# Varying a nanobody against a bacterial DUF7768 protein

The nanobody covered a mostly helical surface of a bacterial DUF7768 domain-containing protein, bordered by loops and a strand. Charged and hydrophobic side chains lay close together across this patch. All structures and binding outcomes described here were predicted by a model, and none was measured experimentally.

Target sequence: MKRIFVCSPFAGDIARNVKVAEALCRRVMRNGHAPFAPHLLYPTFTDDSVPEQRETGIACGLAYMECCDEVWAFTGNGISSGMRLELDRAGQLGKPILEIAEV

Starting nanobody: EVQLVESGGGLVQPGGSLTLSCAASGSVSSIYSTAWYRQAPGKKRELVAEIFSSGVTIYMDSVKGRFTISRDNAKNSVYLQMNSLRAEDTAVYYCAAFDFTYHFDATEHWGQGTLVTVSS

Predicted starting complex, target first:
């Protein structure tokens, strides 16, 4: 079972973005893998609208990316600033990136 | 401060090719990615391709296999090779550079744009 970092938007239309992230997680599970979606986790106990708390949540997700085998990125709605951080770090860590246009 | 200068736009026939260039100057060492965006009249600006300092590239589906983004670090330049051009590719193309400043917030730097017209 691979560990998959789920990279997709959160800020902006949060309700829509959460549903997209959930759909990506279900797709990861259907493929026999374990999803990790930090943007579904950290906002449940941090306030993403407070810059320092958002920064800490992003840093926590990036720390766990080191333990992930691959990054699956939903790029169909563009690339947010949080996604750019994650894609750059994935490249630095040499993690394979799968681009997903549709969920 | 980062300054971006695009070049290479023009008029081309369907099926033709163009190479767009984006030369960056100023405080360029902190740039972690550079992207090409495009905006057709009456439409929203959309991401076309992005290249990261790590070498990762991302493309919109409609341009995959036709467009290639590349980087020349010695010239501080990013290129967009556009092949098999279609009328739907007609737009103003913008270079954008992203750097991290404080608190993981991205600072966006934008060029003024270069027009690509695919005549048919």

Residues are numbered sequentially along each chain, without an antibody numbering scheme. The binding loops CDR1, CDR2 and CDR3 all reached the target, as did part of the framework. Every replacement was made in the binder, and each design was compared with its parent sequence, the best obtained up to that point.

## 1. F52->Y and F98->L

Binder F52 in CDR2 lay against target R84, L87 and D88, while binder F98 in CDR3 touched the same arginine. With both replaced, the modelled interface deteriorated sharply, and no reliable placement emerged. Tyrosine adds a hydroxyl and leucine lacks a flat ring, so either could have disturbed the packing.

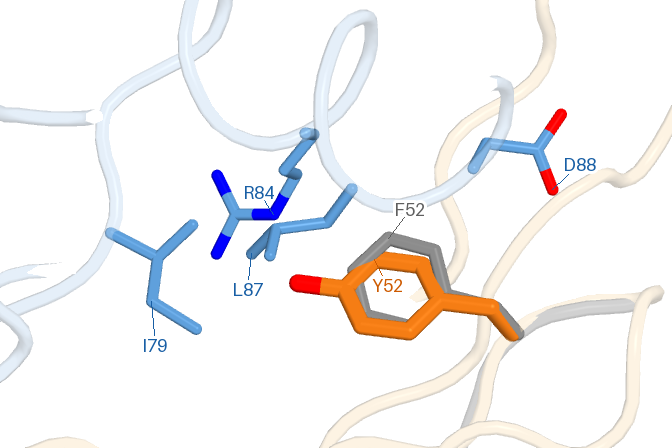
F52->Y overlaid on the parent pose, with the old side chain gray, the new one orange, and target I79, R84, L87 and D88 blue. Here and below, any dashes link polar atoms that lie close in one sampled model; the discussion ignores those that don't recur across predictions.

## 2. F52->Q and F98->S

The same two binder rings beside target R84 were exchanged for polar side chains. Predicted binding was greatly reduced, and the nanobody's position became uncertain. Glutamine and serine probably offered too little nonpolar surface, although their effects could not be separated.

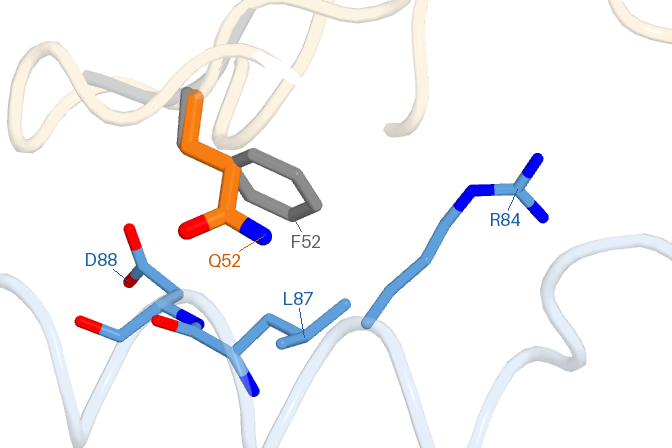
F52->Q overlaid on the parent pose beside target R84, L87 and D88.

## 3. V56->I

Binder V56 in CDR2, which rested on I97 of the target strand, was lengthened by one carbon. Computed binding went down steeply. The model gave no dependable contacts to explain this, though the site may have had little spare room.

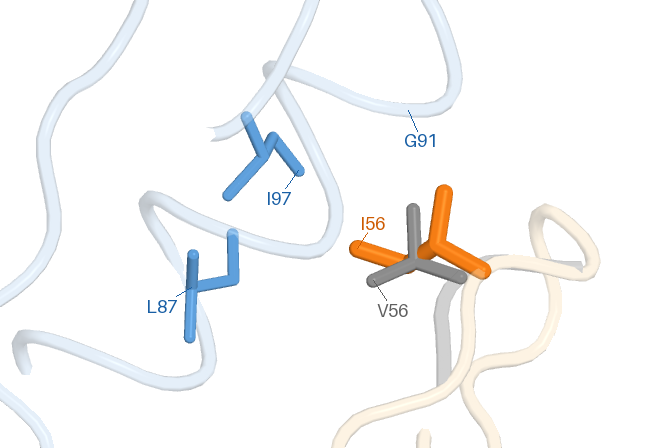
V56->I with target L87, G91 and I97.

## 4. F104->N

In CDR3, binder F104 covered the target's helical residues E55, I58 and L85. Asparagine here was predicted to be damaging. The binding geometry was unresolved, but a small amide would plausibly cover the two hydrophobic residues less well.

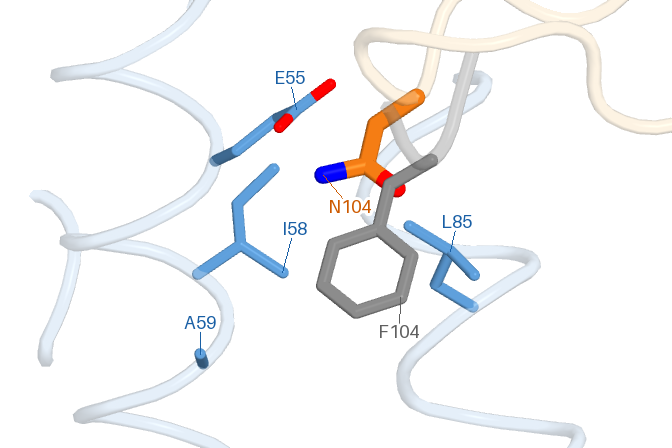
F104->N with target E55, I58, A59 and L85.

## 5. F98->R

Arginine took the place of binder F98, which had leaned on target R84. The replacement was predicted to destabilize the complex severely. No convincing arrangement was found, perhaps because ring packing had given way to two neighbouring positive charges.

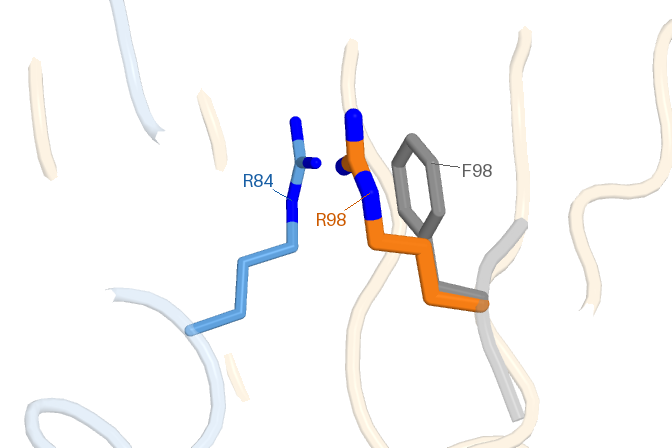
F98->R overlaid on the parent pose beside target R84.

## 6. F98->E and A106->Y

This design changed two CDR3 residues: F98, next to target R84, and A106, which grazed target S81. The modelled interface deteriorated greatly, leaving no trustworthy contacts. Loss of the ring, added bulk in place of alanine, or both might have been responsible.

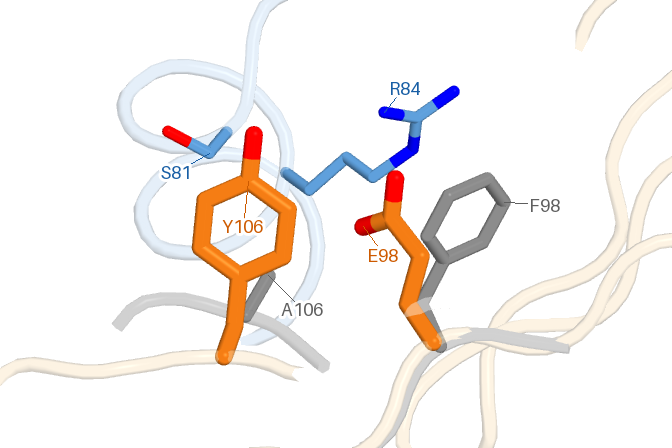
F98->E and A106->Y overlaid on the parent pose near target S81 and R84.

## 7. E50->Y and F104->I

Binder E50 in CDR2 formed a salt bridge with target R84, and binder F104 sat on target E55, I58 and L85. Replacing both sent computed binding far down, with no settled orientation. The pair removed a complementary charge and shrank a hydrophobic side chain, and either was a plausible cost.

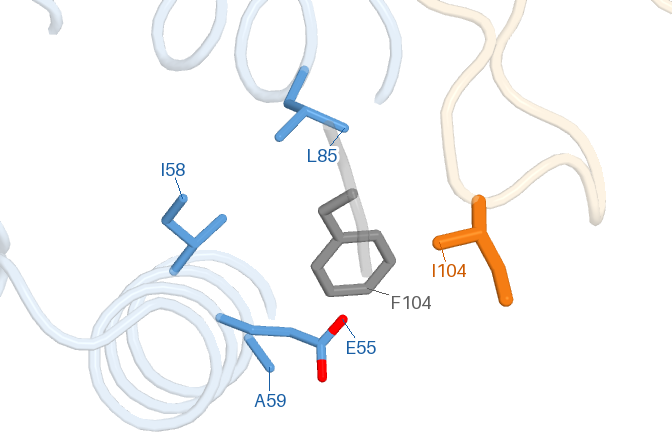
F104->I overlaid on the parent pose near target E55, I58, A59 and L85.

## 8. F98->E

Glutamate was now tested alone in place of binder F98, the ring against target R84. It was predicted to be highly damaging, and the complex could not be modelled reliably. Since both charges had fared poorly here, the position seemed to depend on aromatic packing more than on charge pairing.

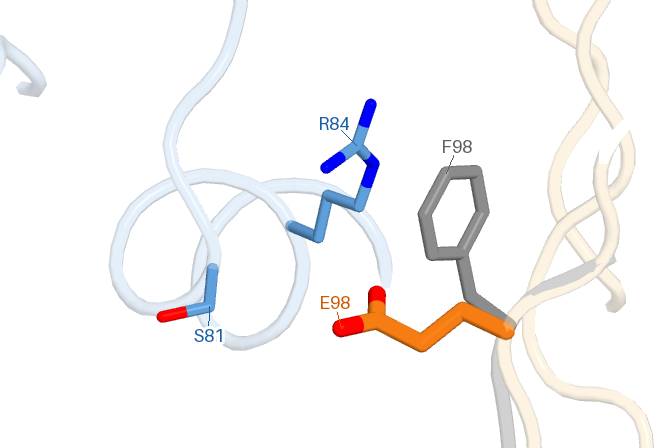
F98->E overlaid on the parent pose beside target S81 and R84.

## 9. T57->I and A106->E

Binder T57 in CDR2 brushed target E99, and binder A106 scarcely reached target S81. With the two replacements, predicted binding was greatly improved, and this design became the parent sequence.

Binder E106 packed against target S81 and formed a salt bridge with target R84, while binder I57 stayed marginal. Binder E50 gained contact with target I79, and the backbone of binder F104 hydrogen-bonded to target R54, although binder I58 lost target L87. A second carboxylate at target R84 was the likeliest explanation, but neither replacement was tested alone.

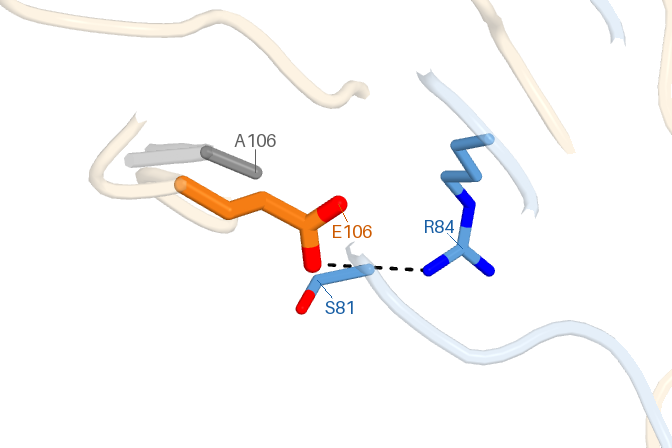
A106->E with target S81 and R84.

## 10. S54->K and E106->R

Binder S54 in CDR2 hydrogen-bonded to target D88 and touched target G91 and Q92, while binder E106 paired with target R84. Making both basic was predicted to destabilize the complex strongly. No clear binding mode remained. Lysine may have crowded the helix, and arginine may have turned an attraction into a repulsion.

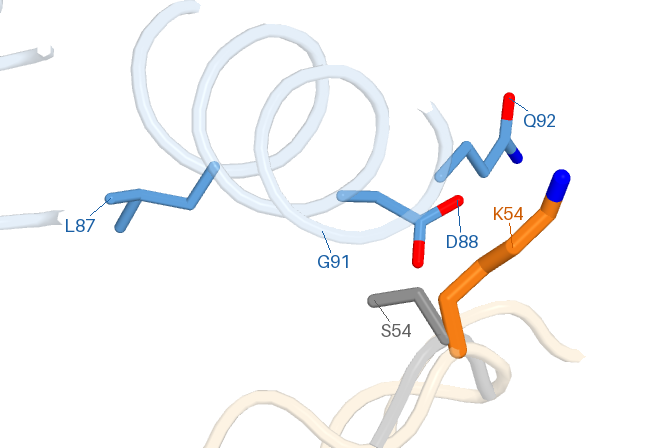
S54->K overlaid on the parent pose near target L87, D88, G91 and Q92.

## 11. S54->D and D105->T

Aspartate replaced binder S54, a hydrogen-bond partner of target D88, and threonine replaced CDR3 residue D105, which lightly touched target R54. Computed binding dropped sharply, and the placement was unreliable. Adding negative charge near an aspartate and removing it near an arginine could both have been unfavorable.

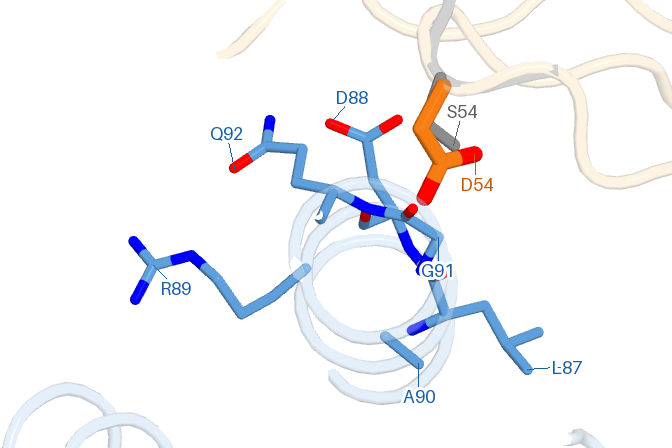
S54->D overlaid on the parent pose beside target L87 through Q92.

## 12. Y59->R and F104->V

Binder Y59 in CDR2 only skimmed target E99, whereas binder F104 now covered target E55, I58, A59 and L85. The modelled interface deteriorated when both were replaced.

Binder R59 remained peripheral. Binder V104 kept target E55 and L85 but lost target I58, A59 and the backbone hydrogen bond to target R54, and neighbouring binder H103 lost target P51 and E52. Valine was probably too short to span the patch, though the arginine may have contributed.

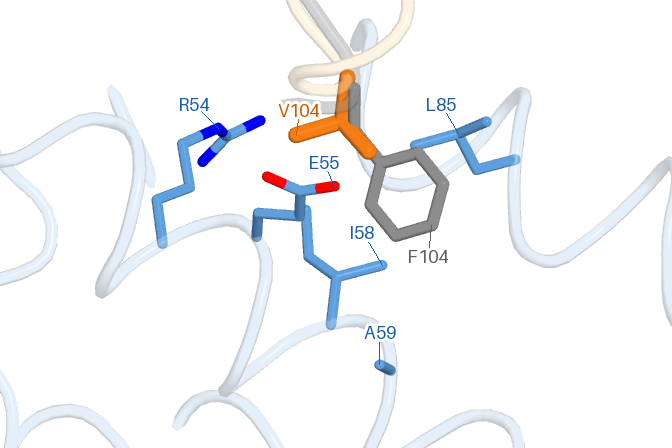
F104->V with target R54, E55, I58, A59 and L85.

## 13. F98->I and E106->Y

Binder F98 and E106 both met target R84, one through packing and the other through charge. Their joint replacement left predicted binding much reduced.

Binder I98 still touched target R84 and binder Y106 lay on target S81, but the salt bridge from position 106 was gone. Binder Y32 shifted from target R84 to L85 and D88. The arginine appeared less well held, whichever replacement mattered more.

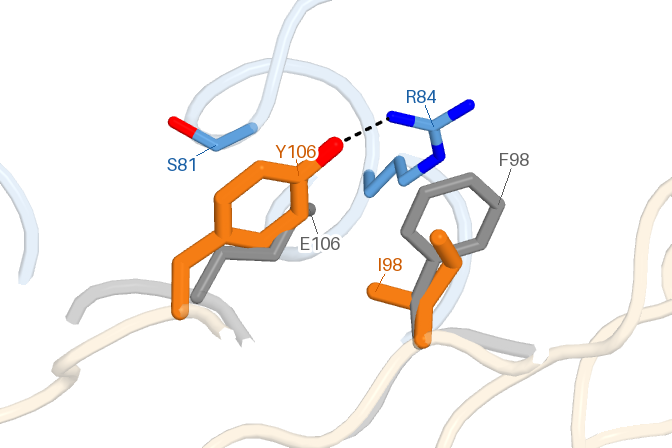
F98->I and E106->Y with target S81 and R84.

## 14. F104->D

Aspartate was substituted for binder F104, the ring over target E55, I58, A59 and L85. The change was predicted to be severely damaging. Binder D104 formed a salt bridge with target R54 but kept none of the ring's packing. One ion pair apparently could not repay the loss of hydrophobic burial.

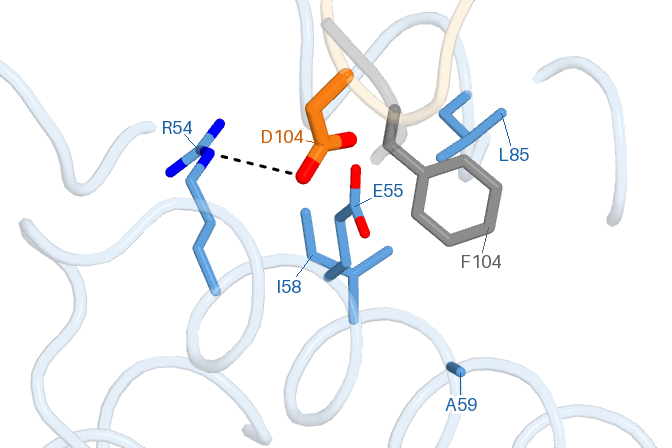
F104->D with target R54, E55, I58, A59 and L85.

## 15. S33->R and D105->L

Binder S33 in CDR1 and binder D105 made glancing contacts with target R84 and R54, respectively. Computed binding fell far below that of the parent sequence, and no firm placement was obtained. Each replacement made the binder more positive near a target arginine, which may explain the decline.

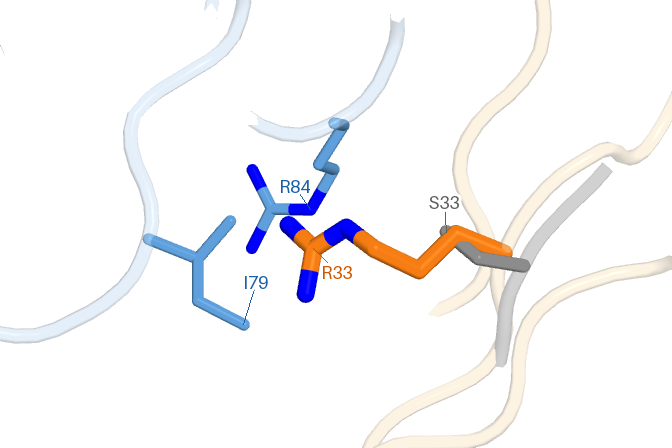
S33->R overlaid on the parent pose near target I79 and R84.

## 16. T101->D

Binder T101 in CDR3 had no persistent contact with the target. Aspartate was predicted to be advantageous and was carried into the parent sequence.

Binder D101 made no steady contact either. Nearby, binder F100 gained target R84 and binder F104 reached target L62, while binder Y32 lost target R84 and binder H103 lost target P51 and E52. An indirect effect on loop shape or charge was possible, but the contacts did not establish a cause.

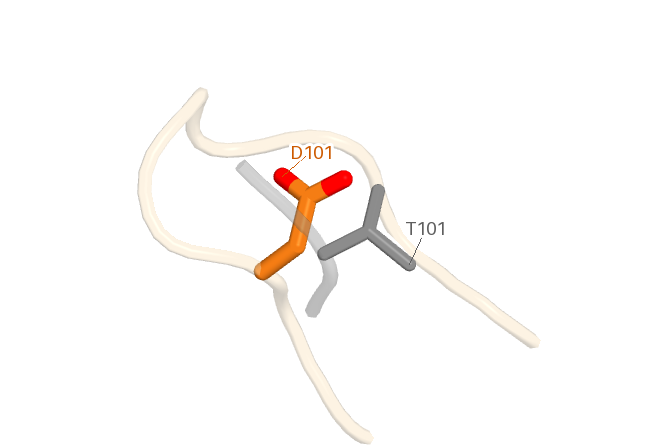
T101->D, with no target residue close enough to be drawn.

## 17. I58->R

Binder I58 in CDR2 nestled against target T75, I79 and E99. With arginine there, the modelled interface deteriorated markedly, and the contacts became uncertain. Although arginine could in principle pair with the glutamate, the site seemed to prefer a compact hydrophobic side chain.

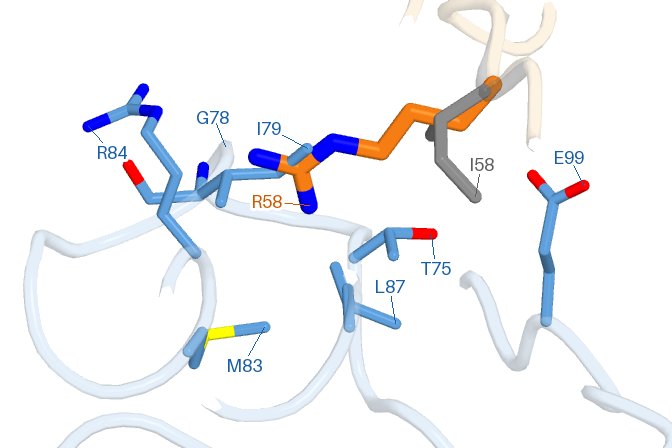
I58->R overlaid on the parent pose among target residues including T75, I79, R84 and E99.

## 18. I58->F and F104->D

Binder I58, beside target T75, I79 and E99, became aromatic, while binder F104, over target E55, I58, A59, L62 and L85, became acidic. Predicted binding was heavily reduced, with no credible docking. The aspartate had already been damaging alone, so the effect of the new phenylalanine remained unknown.

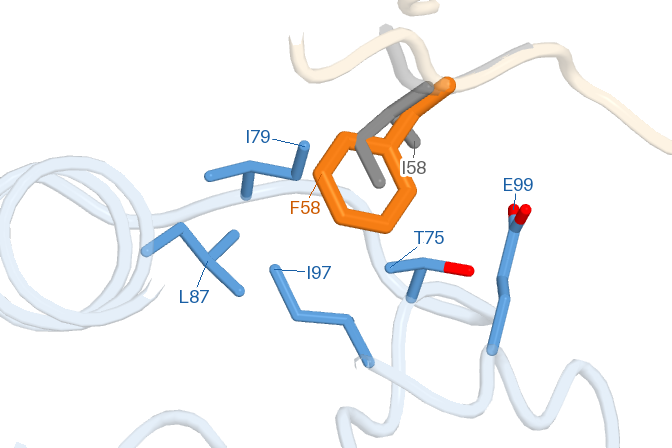
I58->F with target T75, I79, L87, I97 and E99.

## 19. D99->T and D105->E

In CDR3, binder D99 lacked a steady target contact, and binder D105 by now formed a salt bridge with target R54. The two replacements were predicted to stabilize the complex and were retained.

Binder E105 kept the salt bridge, and binder T99 found no lasting partner. Binder S54 gained a hydrogen bond to the backbone of target D88, while binder F104 lost target L62. Glutamate's longer reach or one fewer charge in an acidic loop might have helped, but the contacts did not decide between them.

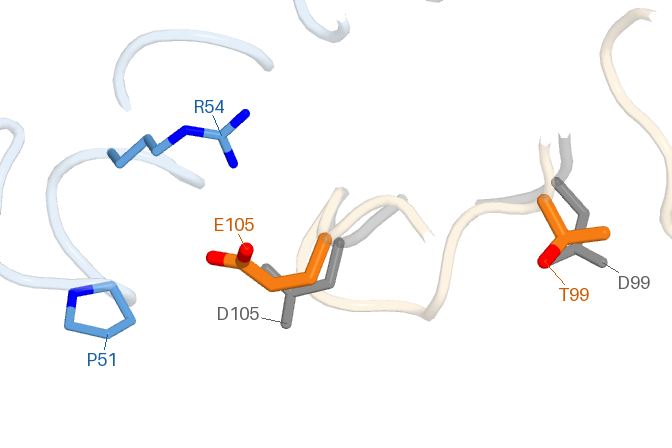
D99->T and D105->E with target P51 and R54.

## The resulting nanobody

Design 19 was the best overall, with predicted binding far above that of the start and a confidently modelled interface. It carried T57->I, D99->T, T101->D, D105->E and A106->E.

Final sequence: EVQLVESGGGLVQPGGSLTLSCAASGSVSSIYSTAWYRQAPGKKRELVAEIFSSGVIIYMDSVKGRFTISRDNAKNSVYLQMNSLRAEDTAVYYCAAFTFDYHFEETEHWGQGTLVTVSS

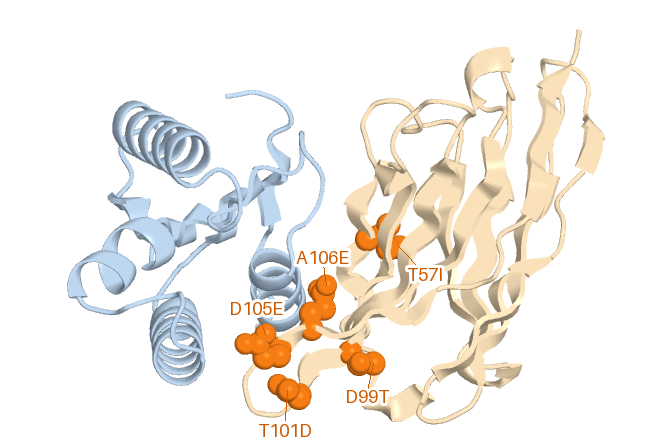
The whole final complex, with the target pale blue, the binder pale orange, and side chains that differ from the start as orange spheres.

## What this target wants from a binder

The predictions favored surrounding target R84 with both rings and acids. Binder F52, F98 and F100 supplied packing, E50 and E106 supplied salt bridges, and framework Y37 added a hydrogen bond. Placement mattered, since glutamate belonged to a large gain at binder position 106 but was damaging at 98.

They also favored a large hydrophobic ring at binder 104, over target I58, A59 and L85, and compact aliphatic residues in CDR2, namely valine at 56 and isoleucine at 58. Polar contacts completed the interface: binder S53 and S54 met target D88, binder H103 met target E55, binder E105 paired with target R54, and binder K64 paired with target E99. Aspartate was preferred to threonine at binder 101 despite having no steady contact.

The predictions disfavored a charge at binder 98, small polar residues at 104, extra bulk at 56 and arginine at 58. Charged residues at binder 54 and arginine at 33 or 106 also looked unpromising, although that evidence came only from paired replacements.